The target is a HAD family hydrolase from Oscillospiraceae.

Target sequence: MLNYGMVIDLKKYKLIMSDLDNTLLPIYTQERFVEIWFRDISEKFSAYGLDPVRAAGAVNQGVRAMLYNESGRKNIEVFYEEVEKISGYTREQIEPPTMDYYTSTFGNVYDITLPNPYAVRIAELMKEKAVYAVVATMPVFMKEAVHMRMGWVGLTPEMFDHITTADTSSYCKPNPLYFQEILDRFGVKPEEALMIGNDVREDMQPCKTLGVDVFLVTDHIITHDLPYDEFRQGKYEDLVEFLEAL

Starting minibinder: MSEELLEKLKKMSLEELEKFSDEVFDDWLKNHPNGFDPSDPDAVEEFEFVISVNAYLLARLFSRR

A model of the two together, with the target as the first chain:
């Protein structure tokens, strides 16, 4: 057997991306998620001597600024610029209670999640069947928040080559530049990538625009009343079978 | 959140909701220049109202993902 140091990789995809919420991690209601989040982070701000309404209200406006970010700057910079402007607090005042929250009482969100016995197997297959495996979640959270949510379905950061966060992404779904930034990071062409997601508008349509292959997970689908028959789709078992056949 | 407030918020467009959320927040800042007093039941009630409006707005923004 000759070992030239040259490897011909015949994998169909160089990159497999998956959304987190309602794809790998079922979350029953977004309204309840945000209520828990707002109440608990406000209590942390109060515990650190900040006005909880001023701080949490400014954080809300910072999240909106990230969702609408078209500046080309990282989402985290847009976030803190807005929070500092609105609240009058500095990043050094806001960040410690936020970190404390995401490493402690953010765990209360677990109560509105559902199990996904396929999550670990899907992640293993993403890593096995592609060169790069990425968690392509809405990049408005710090990594600690994303890592905690991943842990609720048995996922660890080491299973992936990248996880999109507020400090690593400059755009948000459904802007196609969000996905293009991931492709550029790994030097991957759109036709060499697969996106696994549950949301027709935010996951499927921008990837179709770029020419990225898709798999629409139907277990917790969000259609926005948009047509979706054209997309390869199925429940978790169908996704596992599809990935195994790659 | 009360059913009355929920019905009011559901009737708003996203633009109207963003404006309303900003007004609610600005009114809080004007009325509480010395910050939140958790021993004041009126302040606690106003805090709950601000939380409810902000939470509804963000949930609606995320559901548009």
């Amino acid at each position: 057997m000759l070992n030239y140091g040259m490897v011909i990789d015949l994998k169909k995809y160089k990159l497999i991306m998956s959304d987190l919420d309602n794809t790998l991690l079922p979350i029953y209601t977004q309204e309840r998620f945000v209520e828990i989040w707002f109440r608990d982070i406000s209590e942390k701000f109060s515990a650190y001597g900040l006005d909880p309404v001023r701080a949490a209200g400014a954080v809300n406006q910072g999240v909106r600024a990230m969702l609408y970010n078209e500046s080309g700057r990282k989402n985290i910079e847009v976030f803190y610029e807005e929070v500092e402007k609105i609240s009058g607090y500095t990043r050094e005042q806001i960040e410690p209670p936020t970190m404390d929250y995401y490493t402690s009482t953010f765990g209360n969100v677990y109560d509105i999640t559902l199990p996904n016995p396929y999550a670990v197997r899907i992640a293993e297959l993403m890593k096995e069947k592609a060169v790069y495996a990425v968690v392509a979640t809405m990049p408005v959270f710090m990594k600690e928040a994303v890592h905690m949510r991943m842990g609720w379905v048995g996922l660890t950061p080491e299973m992936f080559d990248h996880i999109t966060t507020a400090d690593t992404s400059s755009y948000c779904k459904p802007n196609p530049l969000y996905f293009q930034e991931i492709l550029d990071r790994f030097g991957v062409k759109p036709e060499e990538a697969l996106m696994i997601g549950n949301d027709v508008r935010e996951d499927m349509q921008p990837c179709k625009t770029l020419g990225v292959d898709v798999f629409l997970v139907t277990d917790h689908i969000i259609t926005h009343d948009l047509p979706y028959d054209e997309f390869r789709q199925g429940k978790y078992e169908d996704l596992v079978e599809f990935l195994e056949a790659l | 959140m009360s059913e009355e407030l929920l019905e009011k918020l559901k009737k708003m467009s996203l633009e109207e909701l963003e404006k309303f959320s900003d007004e609610v927040f600005d009114d809080w800042l004007k009325n509480h220049p010395n910050g939140f007093d958790p021993s004041d039941p009126d302040a606690v009630e106003e805090f709950e109202f601000v939380i409810s409006v902000n939470a509804y707005l963000l949930a609606r923004l995320f559901s548009r993902r």

All structures and binding outcomes here are computed predictions, with no measurements behind them.

Does p.Glu18Tyr/p.Leu61Val hold the target as well as the starting binder, our first working design?

Prediction: No, it holds less well. In helix 2, Tyr18 hydrogen-bonds to target Arg64 but gives up glutamate's salt bridge there and its bond to target Tyr68. In helix 3, the shorter Val61 leaves target Arg64 and only grazes Leu67. Either loss could matter.

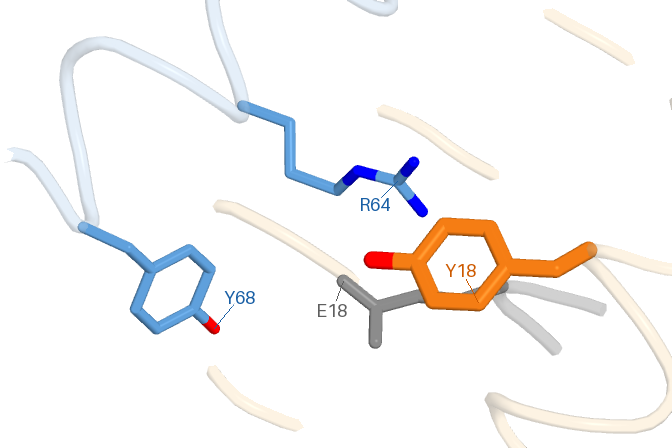
p.Glu18Tyr beside target Arg64 and Tyr68, with the old side chain gray, the new orange and target residues blue. Only one of the repeated predictions is pictured each time, with dashes for its possible hydrogen bonds; the text counts only contacts that most of the models share.

Where does p.Glu48Gln/p.Ala55Ile land relative to the working design?

Prediction: Below it. In helix 3, neutral Gln48 loses the salt bridge to target Arg39, while Ile55 adds Phe38 to alanine's target partners, Val34 and Glu35. The lost charge pair may outweigh the extra packing.

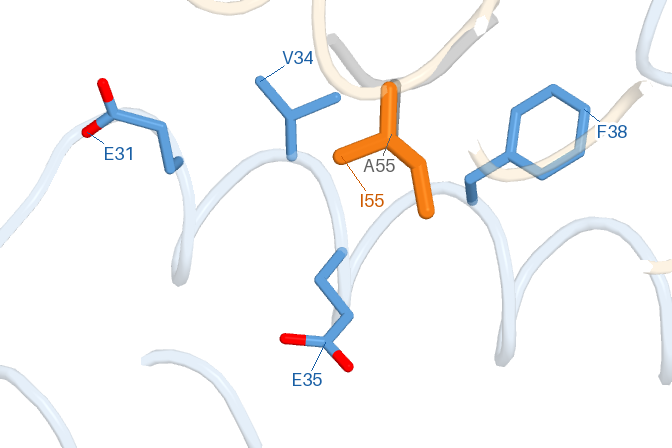
p.Ala55Ile with target Glu31, Val34, Glu35 and Phe38.

Should we expect p.Leu29Glu/p.Arg64Lys to improve the binder?

Prediction: No, expect a decline. Position 29 in helix 2 trades packing against target Arg54 for a salt bridge, and binder Phe25 loses target Arg54 and Ile86. The binder's tail residue 64 makes only glancing contact either way. Nonpolar contact may suit this patch better than charge.

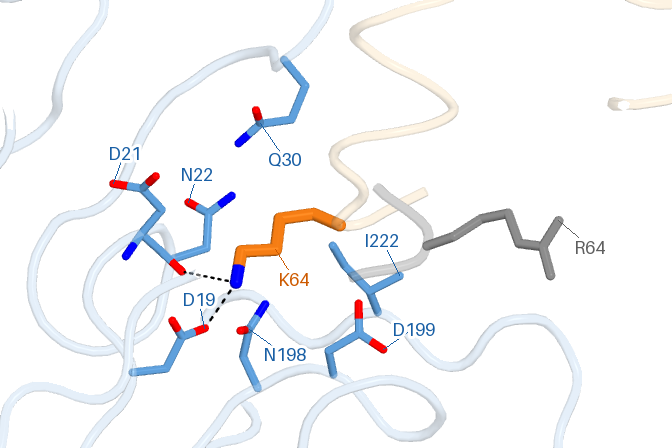
p.Arg64Lys near target Asn198, Asp199 and Ile222, with the old binder laid onto the new pose.

Following p.Trp28Phe/p.Phe47Lys, how does binding compare with the working design?

Prediction: It binds better, and this mutant becomes the working design. Phe28 in helix 2 and Lys47 in helix 3 both keep contact with target Val53, though position 47 leaves Ser42. Farther away, binder Phe62 gains target Met138. The local contacts do not readily explain the gain.

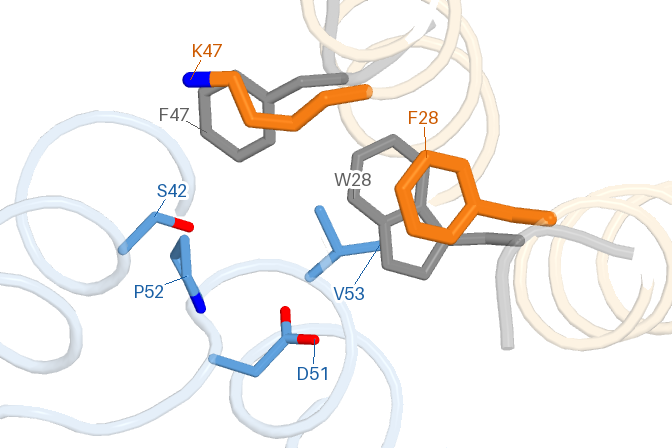
p.Phe47Lys and p.Trp28Phe with target Ser42, Asp51, Pro52 and Val53.

Does p.Asn54Trp/p.Ala59Arg still hold the target as well?

Prediction: Yes, about as well, so the working design stays. In helix 3, Trp54 spreads onto target Ala56 and Gly57 but lacks asparagine's hydrogen bond to Asn60. Arg59 merely brushes target Glu31, where alanine nestled against Gln30, Glu31 and Val34. Gains and losses may cancel.

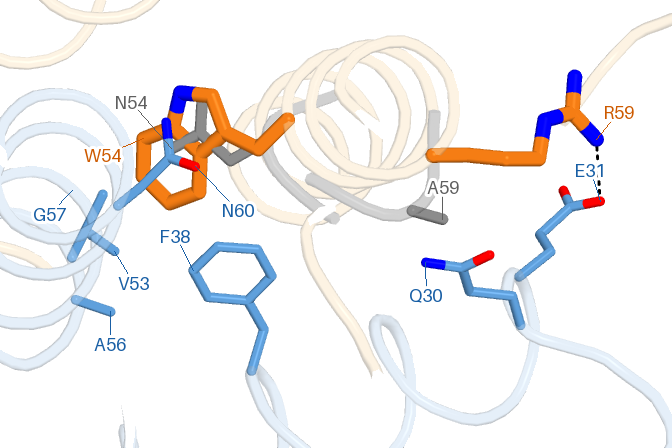
p.Asn54Trp and p.Ala59Arg with target Gln30, Glu31, Phe38, Gly57 and Asn60.

Where does p.Phe36Leu/p.Lys47Phe land relative to the working design?

Prediction: Below it. Restoring Phe47 recovers target Ser42. In the binder's loop, however, Leu36 retains only target Val53, losing Pro52 and a backbone hydrogen bond to Asp51. An aromatic ring may seat this loop better, though the reversion could also contribute.

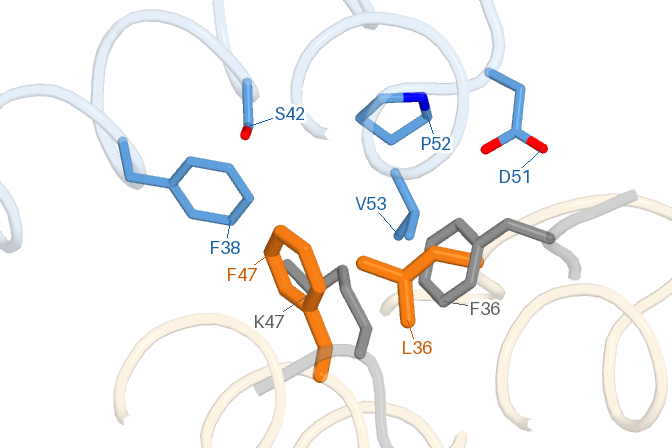
p.Phe36Leu and p.Lys47Phe with target Ser42, Asp51, Pro52 and Val53.

If we introduce p.Asp22Ser/p.Phe36Leu, should the binder improve?

Prediction: No, expect a steep decline. Ser22 in helix 2 cannot keep aspartate's salt bridge to target Arg64, and Leu36 only skims target Asp51 and Val53. Weakening separate anchors together probably explains the size of the drop.

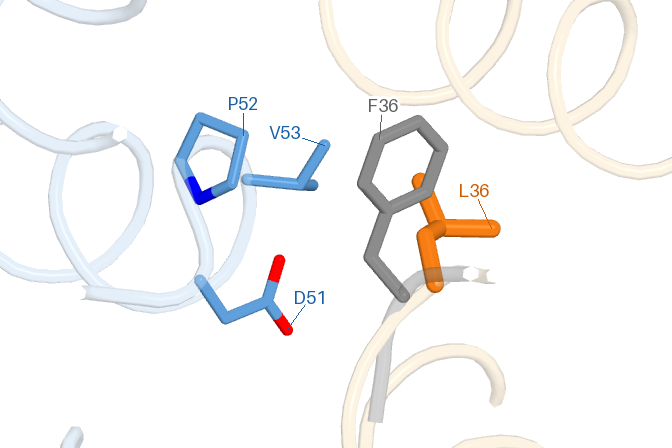
p.Phe36Leu with target Asp51, Pro52 and Val53.

How does binding compare after p.Asp22Asn/p.Leu58Tyr?

Prediction: It is comparable, and the working design stays. Asn22 replaces the salt bridge to target Arg64 with a hydrogen bond, perhaps a partial substitute. In helix 3, Tyr58 leaves target Trp37 and Phe38, but reaches Arg64 and hydrogen-bonds to the Asn60 backbone.

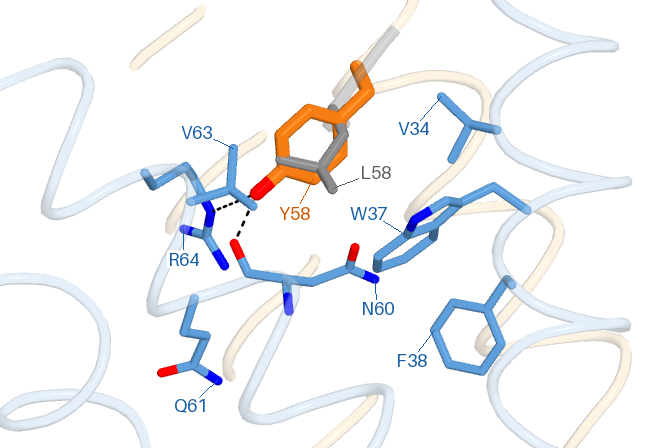
p.Leu58Tyr with target Val34, Trp37, Phe38, Asn60, Val63 and Arg64.

Does p.Phe25Leu/p.Asn54Gly hold the target as well as before?

Prediction: Yes, and even better, so both mutations carry forward. Leu25 in helix 2 keeps target Gly57 while releasing Arg54 and Ile86. Gly54 sheds asparagine's packing against target Phe38 and Asn60, bonding to Asn60 through its backbone instead. Binder Asp22 gains a hydrogen bond to target Gln61. Smaller residues may let the helices settle more comfortably.

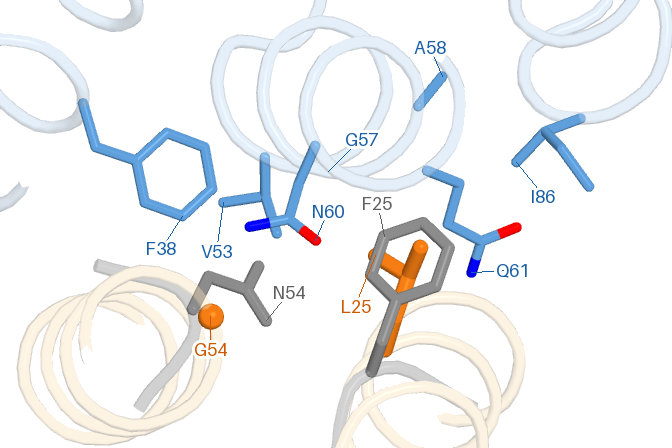
p.Phe25Leu and p.Asn54Gly with target Phe38, Gly57, Asn60 and Ile86.

Where does p.Leu25Met/p.Ile51Val land relative to the working design?

Prediction: Far below it. Met25 keeps target Gly57 and adds Val53, while Val51 in helix 3 still meets target Phe38. The contacts leave this drop unexplained, although valine offers less nonpolar surface and methionine has more flexibility to lose.

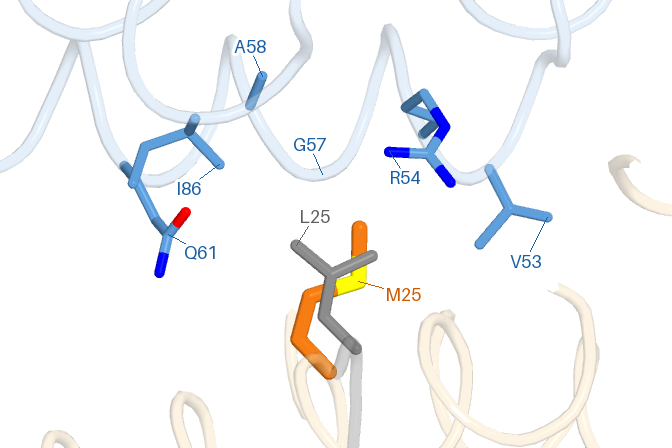
p.Leu25Met with target Val53, Arg54 and Gly57.

Should we expect an improvement from p.Glu18Arg/p.Leu58Tyr?

Prediction: No, expect a large decline. No reliable bound arrangement emerges, so new contacts cannot be read. Glu18 lay against target Arg64 and Tyr68, and Leu58 against Val34, Trp37, Asn60 and Val63. Since Tyr58 was tolerated in an earlier mutant, repulsion between binder Arg18 and target Arg64 is the likelier cause.

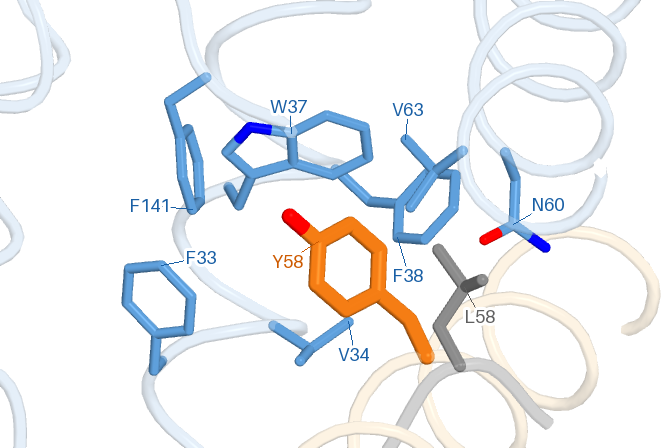
p.Leu58Tyr with target Val34, Trp37, Asn60 and Val63.

Following p.Asp22Phe, how does binding compare?

Prediction: It binds worse. Phe22 reaches target Ile86 but forfeits the hydrogen bond to Gln61 and the salt bridge to Arg64. This lone mutation suggests that the site needs a polar partner more than a greasy ring.

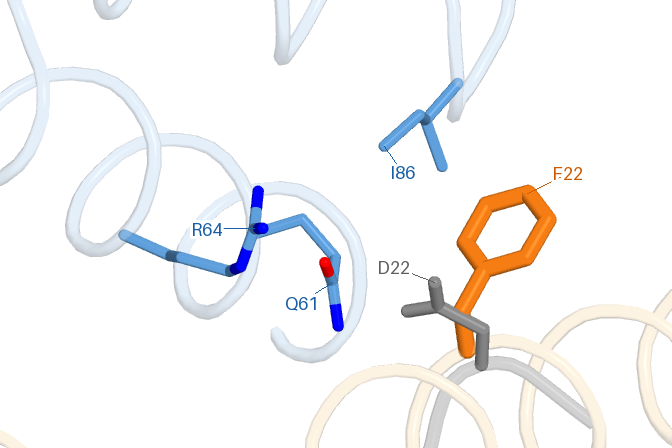
p.Asp22Phe with target Gln61, Arg64 and Ile86.

Does p.Ile51Tyr still hold the target as well?

Prediction: Yes, and even better, making it the working design. Isoleucine met only target Phe38. Tyrosine keeps that contact, extends to Ser42 and Val53, and hydrogen-bonds to Ser42 and the Pro52 backbone. A ring tipped with a hydroxyl appears to suit this partly polar patch.

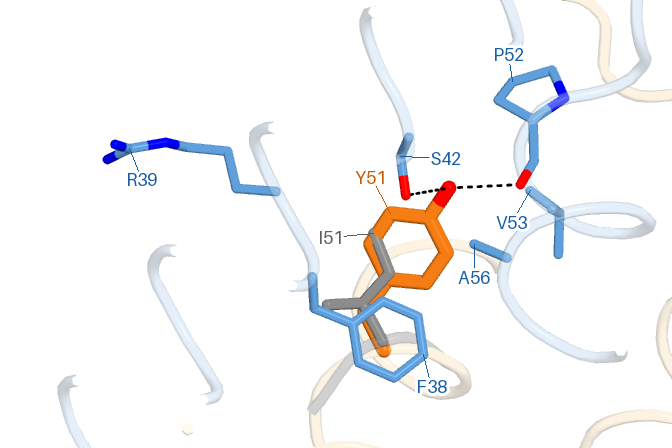
p.Ile51Tyr with target Phe38, Ser42, Pro52 and Val53.

Where does p.Phe62Met/p.Arg65Glu land relative to the working design?

Prediction: On par, so neither is kept. Late in helix 3, Met62 retains target Leu67 and Met138, trading Val63 and Val140 for Gln30. Glu65 removes a positive charge near target Arg201 but finds no lasting partner, which may be why it brings no evident gain.

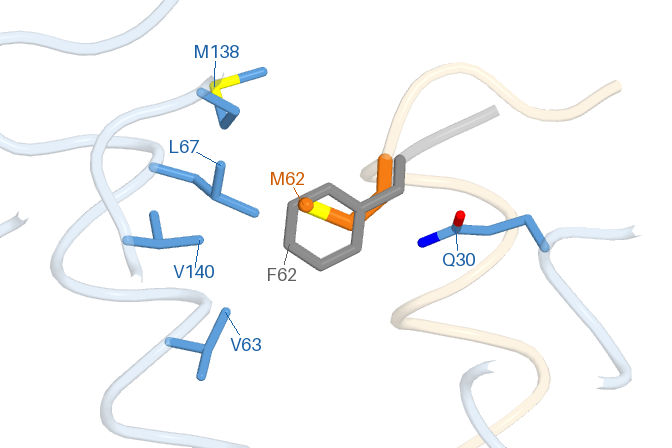
p.Phe62Met with target Gln30, Val63, Leu67, Met138 and Val140.

If we introduce p.Ala55Ile/p.Ala59Asn, should the binder improve?

Prediction: Yes, improvement is expected, and both are kept. Where Ala55 now scarcely reaches the target, isoleucine lies against its Glu35, Phe38 and Arg39. Asn59 adds target Val34 to Glu31, and binder Glu48 regains its salt bridge to target Arg39. Ile55 fared worse alongside Gln48, so its value may depend on that bridge or other neighbors.

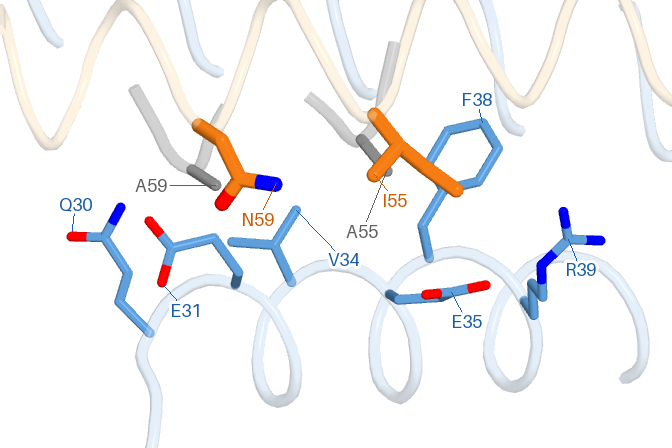
p.Ala55Ile and p.Ala59Asn with target Glu31, Val34, Glu35, Phe38 and Arg39.

That last mutant is the best overall, with a confidently modelled interface and predicted binding far better than the start.

Final binder: MSEELLEKLKKMSLEELEKFSDEVLDDFLKNHPNGFDPSDPDAVEEKEFVYSVGIYLLNRLFSRR

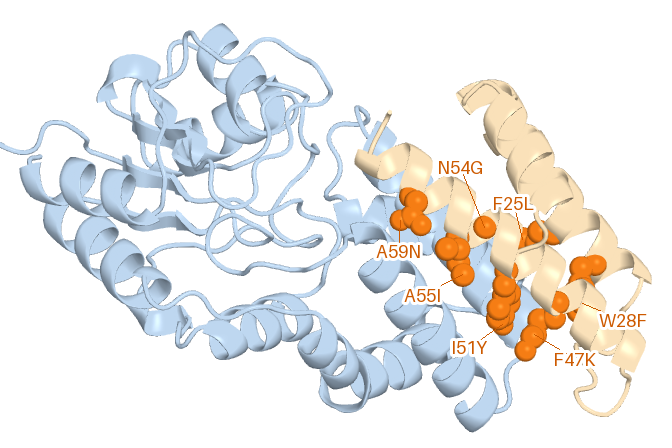
The final complex, with the target pale blue, the binder pale orange and side chains changed from the start as orange spheres.

What does this target want from a binder?

The predictions favor acidic side chains at binder positions 18 and 22, facing target Gln61, Arg64 and Tyr68, and at 48, facing Arg39. Along helix 3, they favor Tyr51 against target Phe38 and Ser42, with nonpolar residues at 55, 58, 61 and 62 covering the surface from Val34 and Phe38 to Val63 and Leu67. Binder Phe28, Leu29, Phe36 and Lys47 cover target Pro52 to Arg54. Bigger is not always preferred, as Leu25 and Gly54 win together opposite target Gly57 and Asn60.

The clearest single mutation to avoid is phenylalanine at 22. Evidence from paired mutations also argues against arginine or tyrosine at 18, serine at 22, glutamate at 29, leucine at 36, glutamine at 48, and Met25 combined with Val51.